# Editing an antibody against PSF1

The target is the probable DNA replication complex GINS protein PSF1 of *Dictyostelium discoideum*. Its binding site spans helices and loops, mixing charged, polar and hydrophobic side chains.

Target sequence: MFTKTAIELIKELRGTDSIPHYNDTSIKATIDEMIALYEDLIKTITEHKEQKKEPFYLQHAITFHNSINRDKRCILAYLNERLNRIKEYRWSSGQSLLPDQLKERLSQNEIQFFSEYDKILTEYNSKVGLDLTIDPQPPKELYIEVRVIKELGEVVLNSGCTVNLNLNTTHFLKRSDITNLVKNGSLEHII

Starting antibody Fv: VH: QVQLVQSGAEVKKPGASVKVSCKAFGYTFTGYYMHWVRQAPGQGLEWVGWIYPNSGGTKYAQKFQGRVTMTRDTSISTAYMELSRLRSDDTAVYYCARLGDAYRSSGFYFDYWGQGTMVTVSS VL: DIQMTQSPSSVSASVGDRVTIACRASQSISNYLNWYQQRPGKAPQLLIYAASSLQSGVPSRFSGSGSGTDFTLTINSLQPEDFATYYCQQYYSTPYTFGGGTKLEIK

The two are predicted to dock like this:
């Protein structure tokens, strides 16, 4: 069955909320499949034109074409999702360095992408006099509405107020009291 | 709900080997690194190494190189740590621990631990 | 390997006290430091990651600070359940290493 290896790339990402090791083997296998399918497509078209031997040539050609496109979309989705996760990691960590284990998971191009992304972000932060990754939020508001993503229970805020942050409840809280909780993923800002 | 269940306590003689199992429940076993951490009685925590269940790739602390082997069986979501040529100073509780490394939080910590497996090495 | 030096090795304190535990890395680790709590006979539990980020479900009386080489865990207004052993752990590079631990005992 065509495109099985490409679909497994997507399933790998769905199975974790982390950045898994770059699956070079499956990417290469998917590209090899695309090349073989392209060769079969050209062969099918050529044999039809010259010999009229294949009564189902259109069905074969459509199958090859659709399989190539599915493989392509899967690879691009895989690579793009990995880049998005790398960008989100840079924002959430606030650090220009990756832990060694995470760096070992990335391809050389992905490491280079992180470096260039960090450089752009650092340069912009320098121009505006802020580190935007300390508080990766929309324009500042005194109070924001948040949803509890991880059960926190009873919390005493910096202001001295006690709130009960139960899973999936929503609250209208002072941004300065909960910045770290939003940064660590315990609270989600509702826009 | 994520749970790690380890094999039972073991008593071994010096020079023997021990193999501890860790069965994972409630998450995609191949999607997360599994680490092993040990603790001698009355002592601190010591990292042994990790296995990535998807590839079977491993990394061991230098202290254990040549004596430890980490494996897994993805069909039963189980990780294994085997320690050979046991010495009395290998007496410890051995924990498996899942690495929680969610990219949204940028956390990198052991979020779920097995109950521990006591390995006692005595003559 | 990155050495983690933790002090003090033990502390005696009363309920309601404030306790500070120090952890020093042998080289800069940015903010890649975790704090774990371990009760007797139990596996460790995460309190703080990234030096200062409080894990969900952890009481707000726990706080962490520091970056680079010097880190602290602070427990405000100790509760009976806080009497345990505390470990810092770096995750900047493998092998991951732990501090020697700080045993917090009731006075």

All structures and outcomes here are computed predictions, plausible but untested by experiment. Antibody residues are marked heavy or light, and unmarked residues are the target's; numbering is sequential along each chain. Each variant is built on and compared with the reference, the best design so far.

## Heavy tyrosine 52 to histidine, heavy alanine 102 to serine

Heavy Tyr52 rests against His21, while heavy Ala102 has no steady partner. What happens with histidine and serine in their places?

A large loss is predicted. The variant cannot be placed confidently on the target, so contacts offer no explanation.

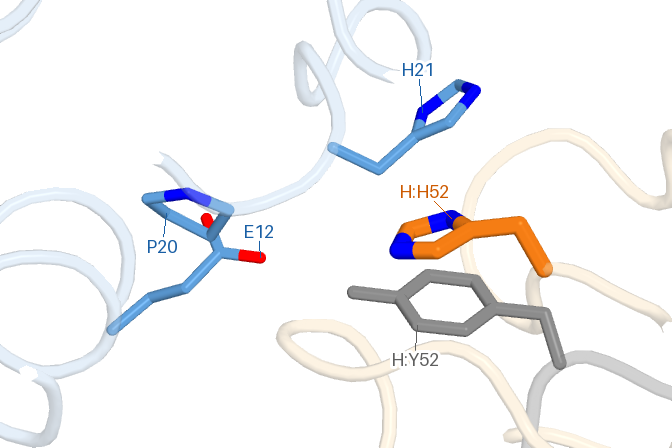
Heavy tyrosine 52 to histidine, with the old side chain gray, the new one orange, and target Glu12, Pro20 and His21 blue. In every panel, a dashed line is a polar contact in that particular model; the description keeps to bonds found in a majority of the models.

## Heavy alanine 102 to threonine

How does threonine fare in place of the unengaged heavy Ala102?

It brings a predicted loss. Heavy Thr102 touches Asp17 and hydrogen-bonds to its backbone, but heavy Asp101 loses its bond to Ser18. The branched side chain may fit this loop awkwardly.

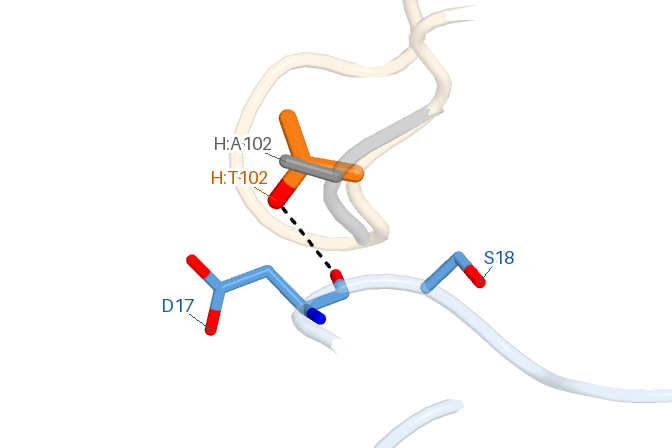
Heavy alanine 102 to threonine, beside target Asp17 and Ser18.

## Heavy asparagine 54 to lysine, heavy alanine 102 to serine, light serine 28 to aspartate

None of these residues steadily touches the target. What follows from adding two charges and a hydroxyl?

The prediction barely moves. Heavy Lys54 forms a salt bridge with Glu12, heavy Ser102 bonds to the Asp17 backbone, and light Asp28 stays free. Lost hydrogen bonds to Ser18 and Ser92 may offset the additions.

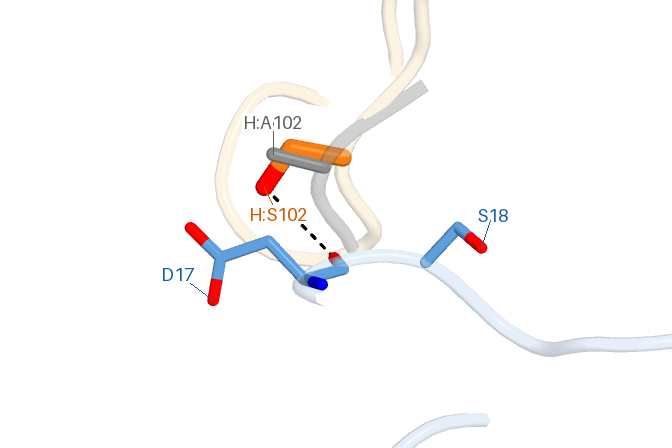
Heavy alanine 102 to serine, near target Asp17 and Ser18.

## Heavy threonine 28 to serine, heavy alanine 102 to serine

Neither residue has a lasting contact. Does serine at both positions matter?

The variant is predicted to roughly match the reference. Heavy Ser28 finds no partner and heavy Ser102 bonds to Asp17, but bonds to Ser18 and Ser92 again disappear, suggesting an even trade.

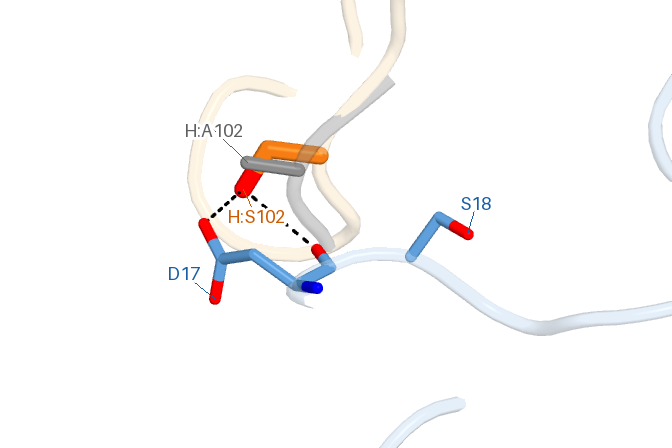
Heavy alanine 102 to serine, with target Asp17 and Ser18.

## Heavy glycine 100 to valine, light threonine 94 to tyrosine

Both original residues lack steady contacts. What do larger ones do?

They give a predicted gain, and both edits enter the reference. The pose shifts, and light Tyr94 lies against Asp100, Gln101 and Glu104, hydrogen-bonding to Glu104 and, through its backbone, to Asp100. Heavy Val100 remains unengaged. The ring's reach is a plausible explanation, though the edits are not tested separately.

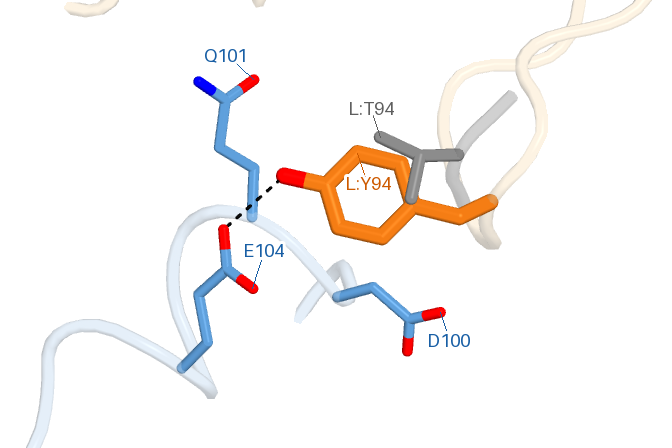
Light threonine 94 to tyrosine, beside target Asp100, Gln101 and Glu104.

## Heavy valine 100 to glycine, heavy alanine 102 to histidine, light tyrosine 94 to threonine

Heavy Val100 is free, heavy Ala102 grazes Asp17 and Ser18, and light Tyr94 covers Asp100, Gln101 and Glu104. How do two reversions and a histidine compare?

The result is a predicted loss. Neither edited heavy residue engages the target, and light Thr94 keeps only the backbone bond to Asp100. Losing the ring's packing probably contributes.

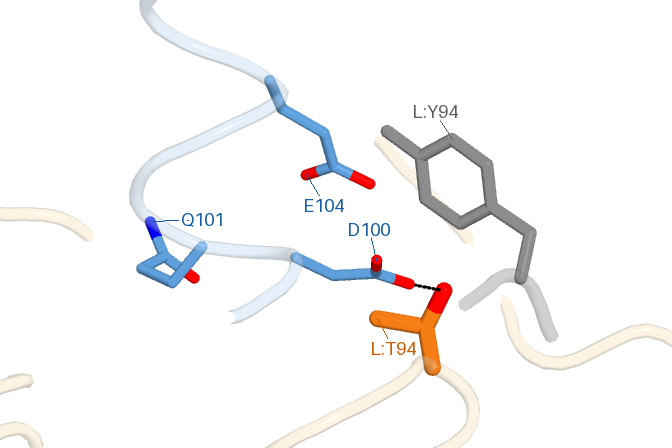
Light tyrosine 94 to threonine, near target Asp100, Gln101 and Glu104.

## Heavy valine 100 to glycine, heavy alanine 102 to asparagine, light tyrosine 94 to threonine

Starting from those same contacts, what if asparagine accompanies the reversions?

This time the predicted loss is slight. Heavy Gly100 and heavy Asn102 have no steady partners, but in a shifted pose light Thr94 adds a bond to Asp100 and heavy Trp50 engages Glu104, perhaps partly replacing the ring.

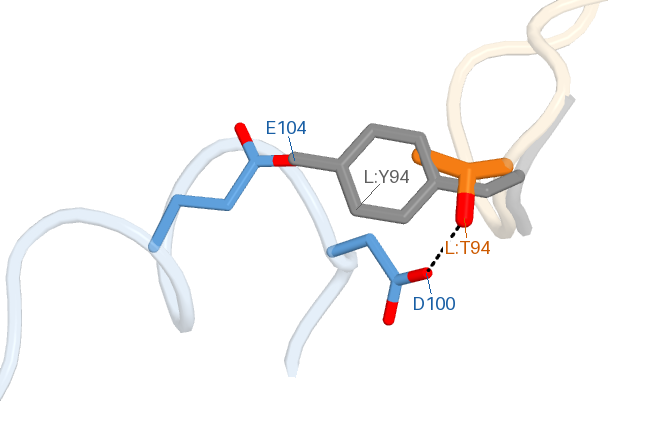
Light tyrosine 94 to threonine by target Asp100 and Glu104, with the old binder overlaid on the new pose.

## Heavy serine 105 to asparagine, light tyrosine 96 to tryptophan

Heavy Ser105 brushes Ser92, and light Tyr96 hydrogen-bonds to Gln101. What comes of enlarging both?

Essentially no change is predicted. Heavy Asn105 still only brushes Ser92, while light Trp96 leans on Gln101. This packing and new bonds elsewhere may balance the lost hydrogen bond.

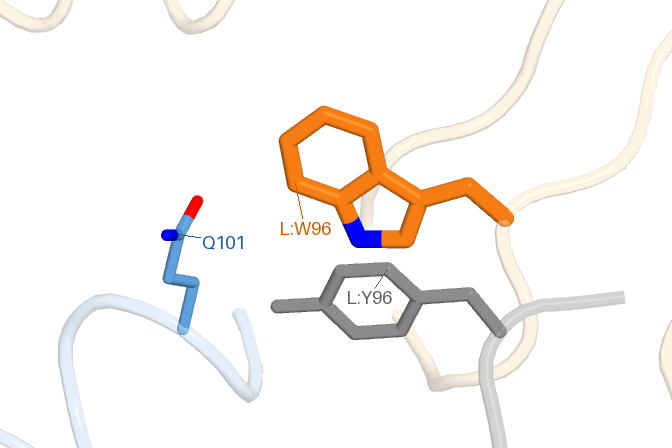
Light tyrosine 96 to tryptophan, beside target Gln101.

## Heavy leucine 99 to glutamine

Heavy Leu99 makes only glancing contact with Gln101 and Arg105. How does a polar side chain do here?

A slight predicted gain makes this the reference. Heavy Gln99 hydrogen-bonds to Gln101, and light Ser30 and light Asn31 add bonds to Gln95 and the Ser93 backbone, respectively. An amide likely suits Gln101 because it offers hydrogen bonding that leucine's side chain cannot.

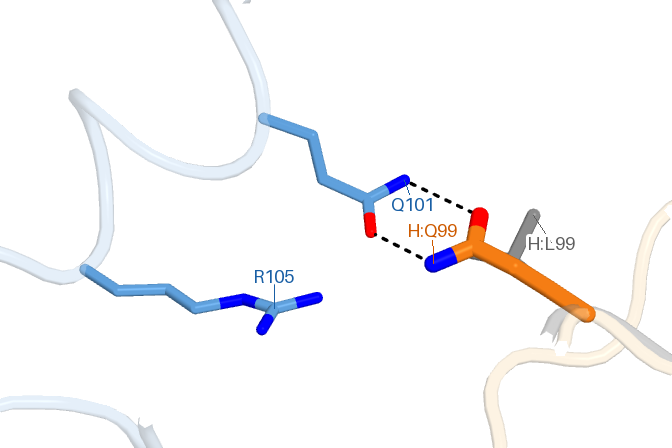
Heavy leucine 99 to glutamine by target Gln101 and Arg105, with the old binder overlaid on the new pose.

## Heavy alanine 102 to tyrosine

Heavy Ala102 now sits against Asp17. What does an aromatic ring change?

The prediction stays about level. Heavy Tyr102 also rests on Asp17, while the pose shifts and heavy Tyr33 leaves Arg105. The extra bulk apparently finds no new partner.

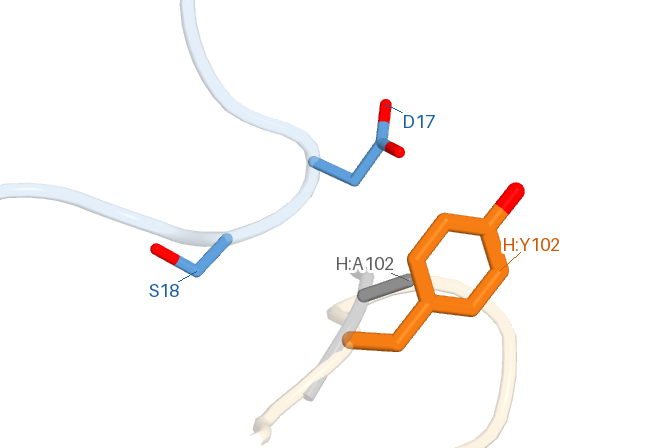
Heavy alanine 102 to tyrosine, near target Asp17 and Ser18.

## Heavy valine 100 to alanine, heavy alanine 102 to serine, light alanine 50 to tyrosine

Of these three, only heavy Ala102 has a steady contact, with Asp17. How does the combination fare?

It yields a predicted loss, although heavy Ser102 bonds to Asp17 and light Tyr50 to Gln95 and the Ser93 backbone. Heavy Ala100 stays free. The pose shifts and heavy Arg104 trades Glu88 for Asp17, so accommodating the new ring may carry a cost; no single edit can be blamed.

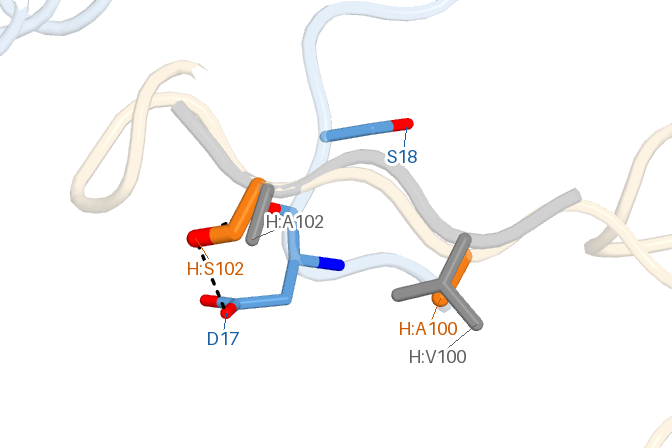
Heavy alanine 102 to serine and heavy valine 100 to alanine, with target Asp17 and Ser18.

## Heavy alanine 102 to serine, heavy serine 106 to alanine

Heavy Ala102 touches Asp17, and heavy Ser106 nestles against Tyr89, Ser92 and Ser93. What if they swap side chains?

The swap brings a slight predicted gain, and both edits are kept. In a shifted pose, heavy Ser102 bonds to Asp17, heavy Arg104 forms a salt bridge with it, and heavy Asp101 regains its bond to Ser18. Heavy Ala106 retains its packing, suggesting that a hydroxyl is unnecessary there. The credit belongs to the pair.

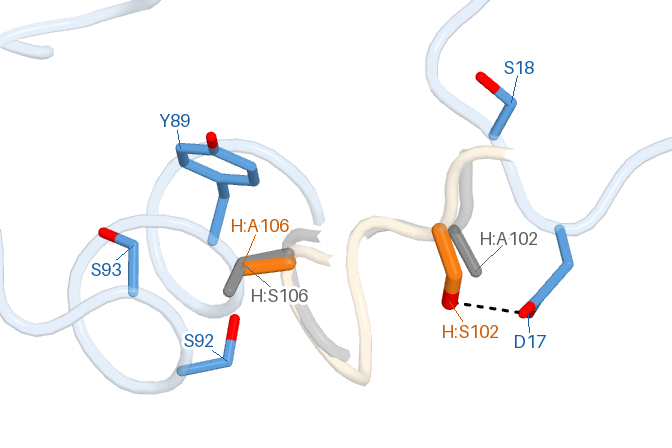
Heavy serine 106 to alanine and heavy alanine 102 to serine, with target Asp17, Ser18, Tyr89, Ser92 and Ser93.

## Heavy tyrosine 103 to lysine, light tyrosine 92 to isoleucine

Heavy Tyr103 spans Asp17, Ser18, Ile19, Arg85 and Glu88, while light Tyr92 covers Leu97 and Leu98. What does replacing both rings do?

A loss is predicted. Heavy Lys103 forms salt bridges with Glu81 and Glu88 but sits near the positive Arg85 and Lys140, and light Ile92 no longer reaches Leu98. Repulsion and reduced packing probably outweigh the new bridges.

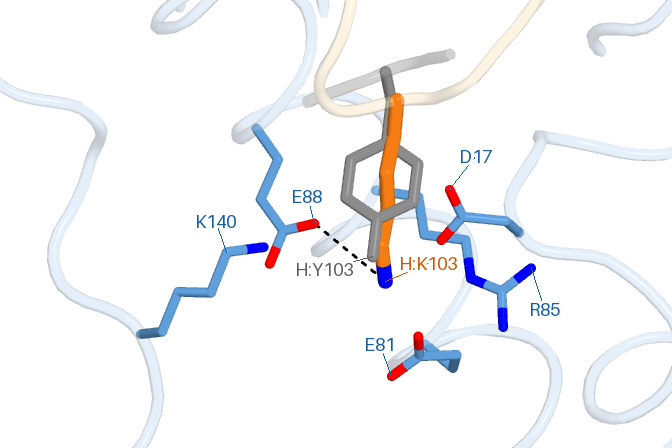
Heavy tyrosine 103 to lysine among target Asp17, Glu81, Arg85, Glu88 and Lys140, with the old binder overlaid on the new pose.

## Heavy serine 102 to histidine, light tyrosine 32 to tryptophan, light tyrosine 94 to serine

Heavy Ser102 bonds to Asp17; light Tyr32 meets Gln95, Leu97 and Pro99; light Tyr94 covers Asp100, Gln101 and Glu104. Where do these edits lead?

They lead to a predicted loss, with a shifted pose. Heavy His102 only skims Asp17 and Tyr89, light Trp32 exchanges packing against Gln95 and Leu97 for Ser93, and light Ser94 holds only Asp100. Any of these changes could contribute.

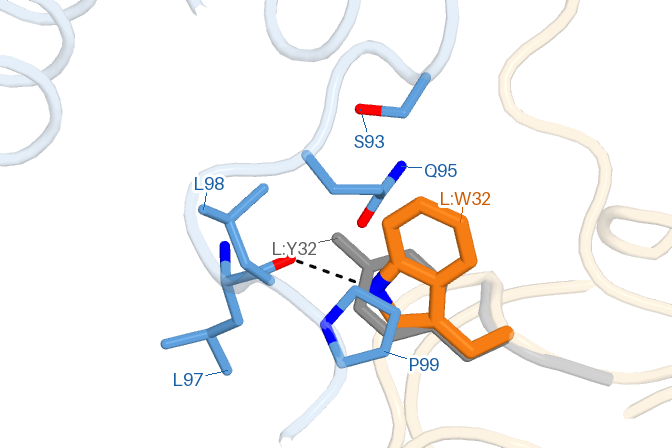
Light tyrosine 32 to tryptophan among target Ser93, Gln95, Leu97, Leu98 and Pro99, with the old binder overlaid on the new pose.

## The final design

The best design, a large predicted gain over the start, combines heavy leucine 99 to glutamine, heavy glycine 100 to valine, heavy alanine 102 to serine, heavy serine 106 to alanine and light threonine 94 to tyrosine.

Final sequence: VH: QVQLVQSGAEVKKPGASVKVSCKAFGYTFTGYYMHWVRQAPGQGLEWVGWIYPNSGGTKYAQKFQGRVTMTRDTSISTAYMELSRLRSDDTAVYYCARQVDSYRSAGFYFDYWGQGTMVTVSS VL: DIQMTQSPSSVSASVGDRVTIACRASQSISNYLNWYQQRPGKAPQLLIYAASSLQSGVPSRFSGSGSGTDFTLTINSLQPEDFATYYCQQYYSYPYTFGGGTKLEIK

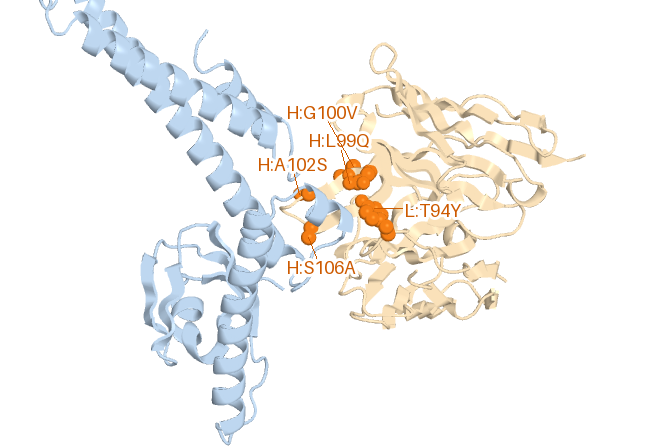
The final complex, with the target pale blue, the binder pale orange and side chains that differ from the start as orange spheres.

## What this target wants

The predictions favor an interface carried by heavy CDR3 and light CDR1 and CDR3. Tyrosines supply broad packing: heavy 103 between Ile19 and Arg85, light 32 and light 92 around Leu97, and light 94 along Asp100, Gln101 and Glu104.

Polar partners complete it, with heavy Gln99 facing Gln101, heavy Asp101 facing Arg105 and heavy Lys59 facing Glu104. Small residues, heavy Ser102 and heavy Ala106, are modestly favored together.

The predictions argue against threonine at heavy 102. Less certainly, because the edits come in groups, they discourage histidine at heavy 52 or heavy 102, lysine at heavy 103, tyrosine at light 50 and replacing the packing tyrosines. An added hydrogen bond or salt bridge does not ensure a predicted gain when other contacts give way.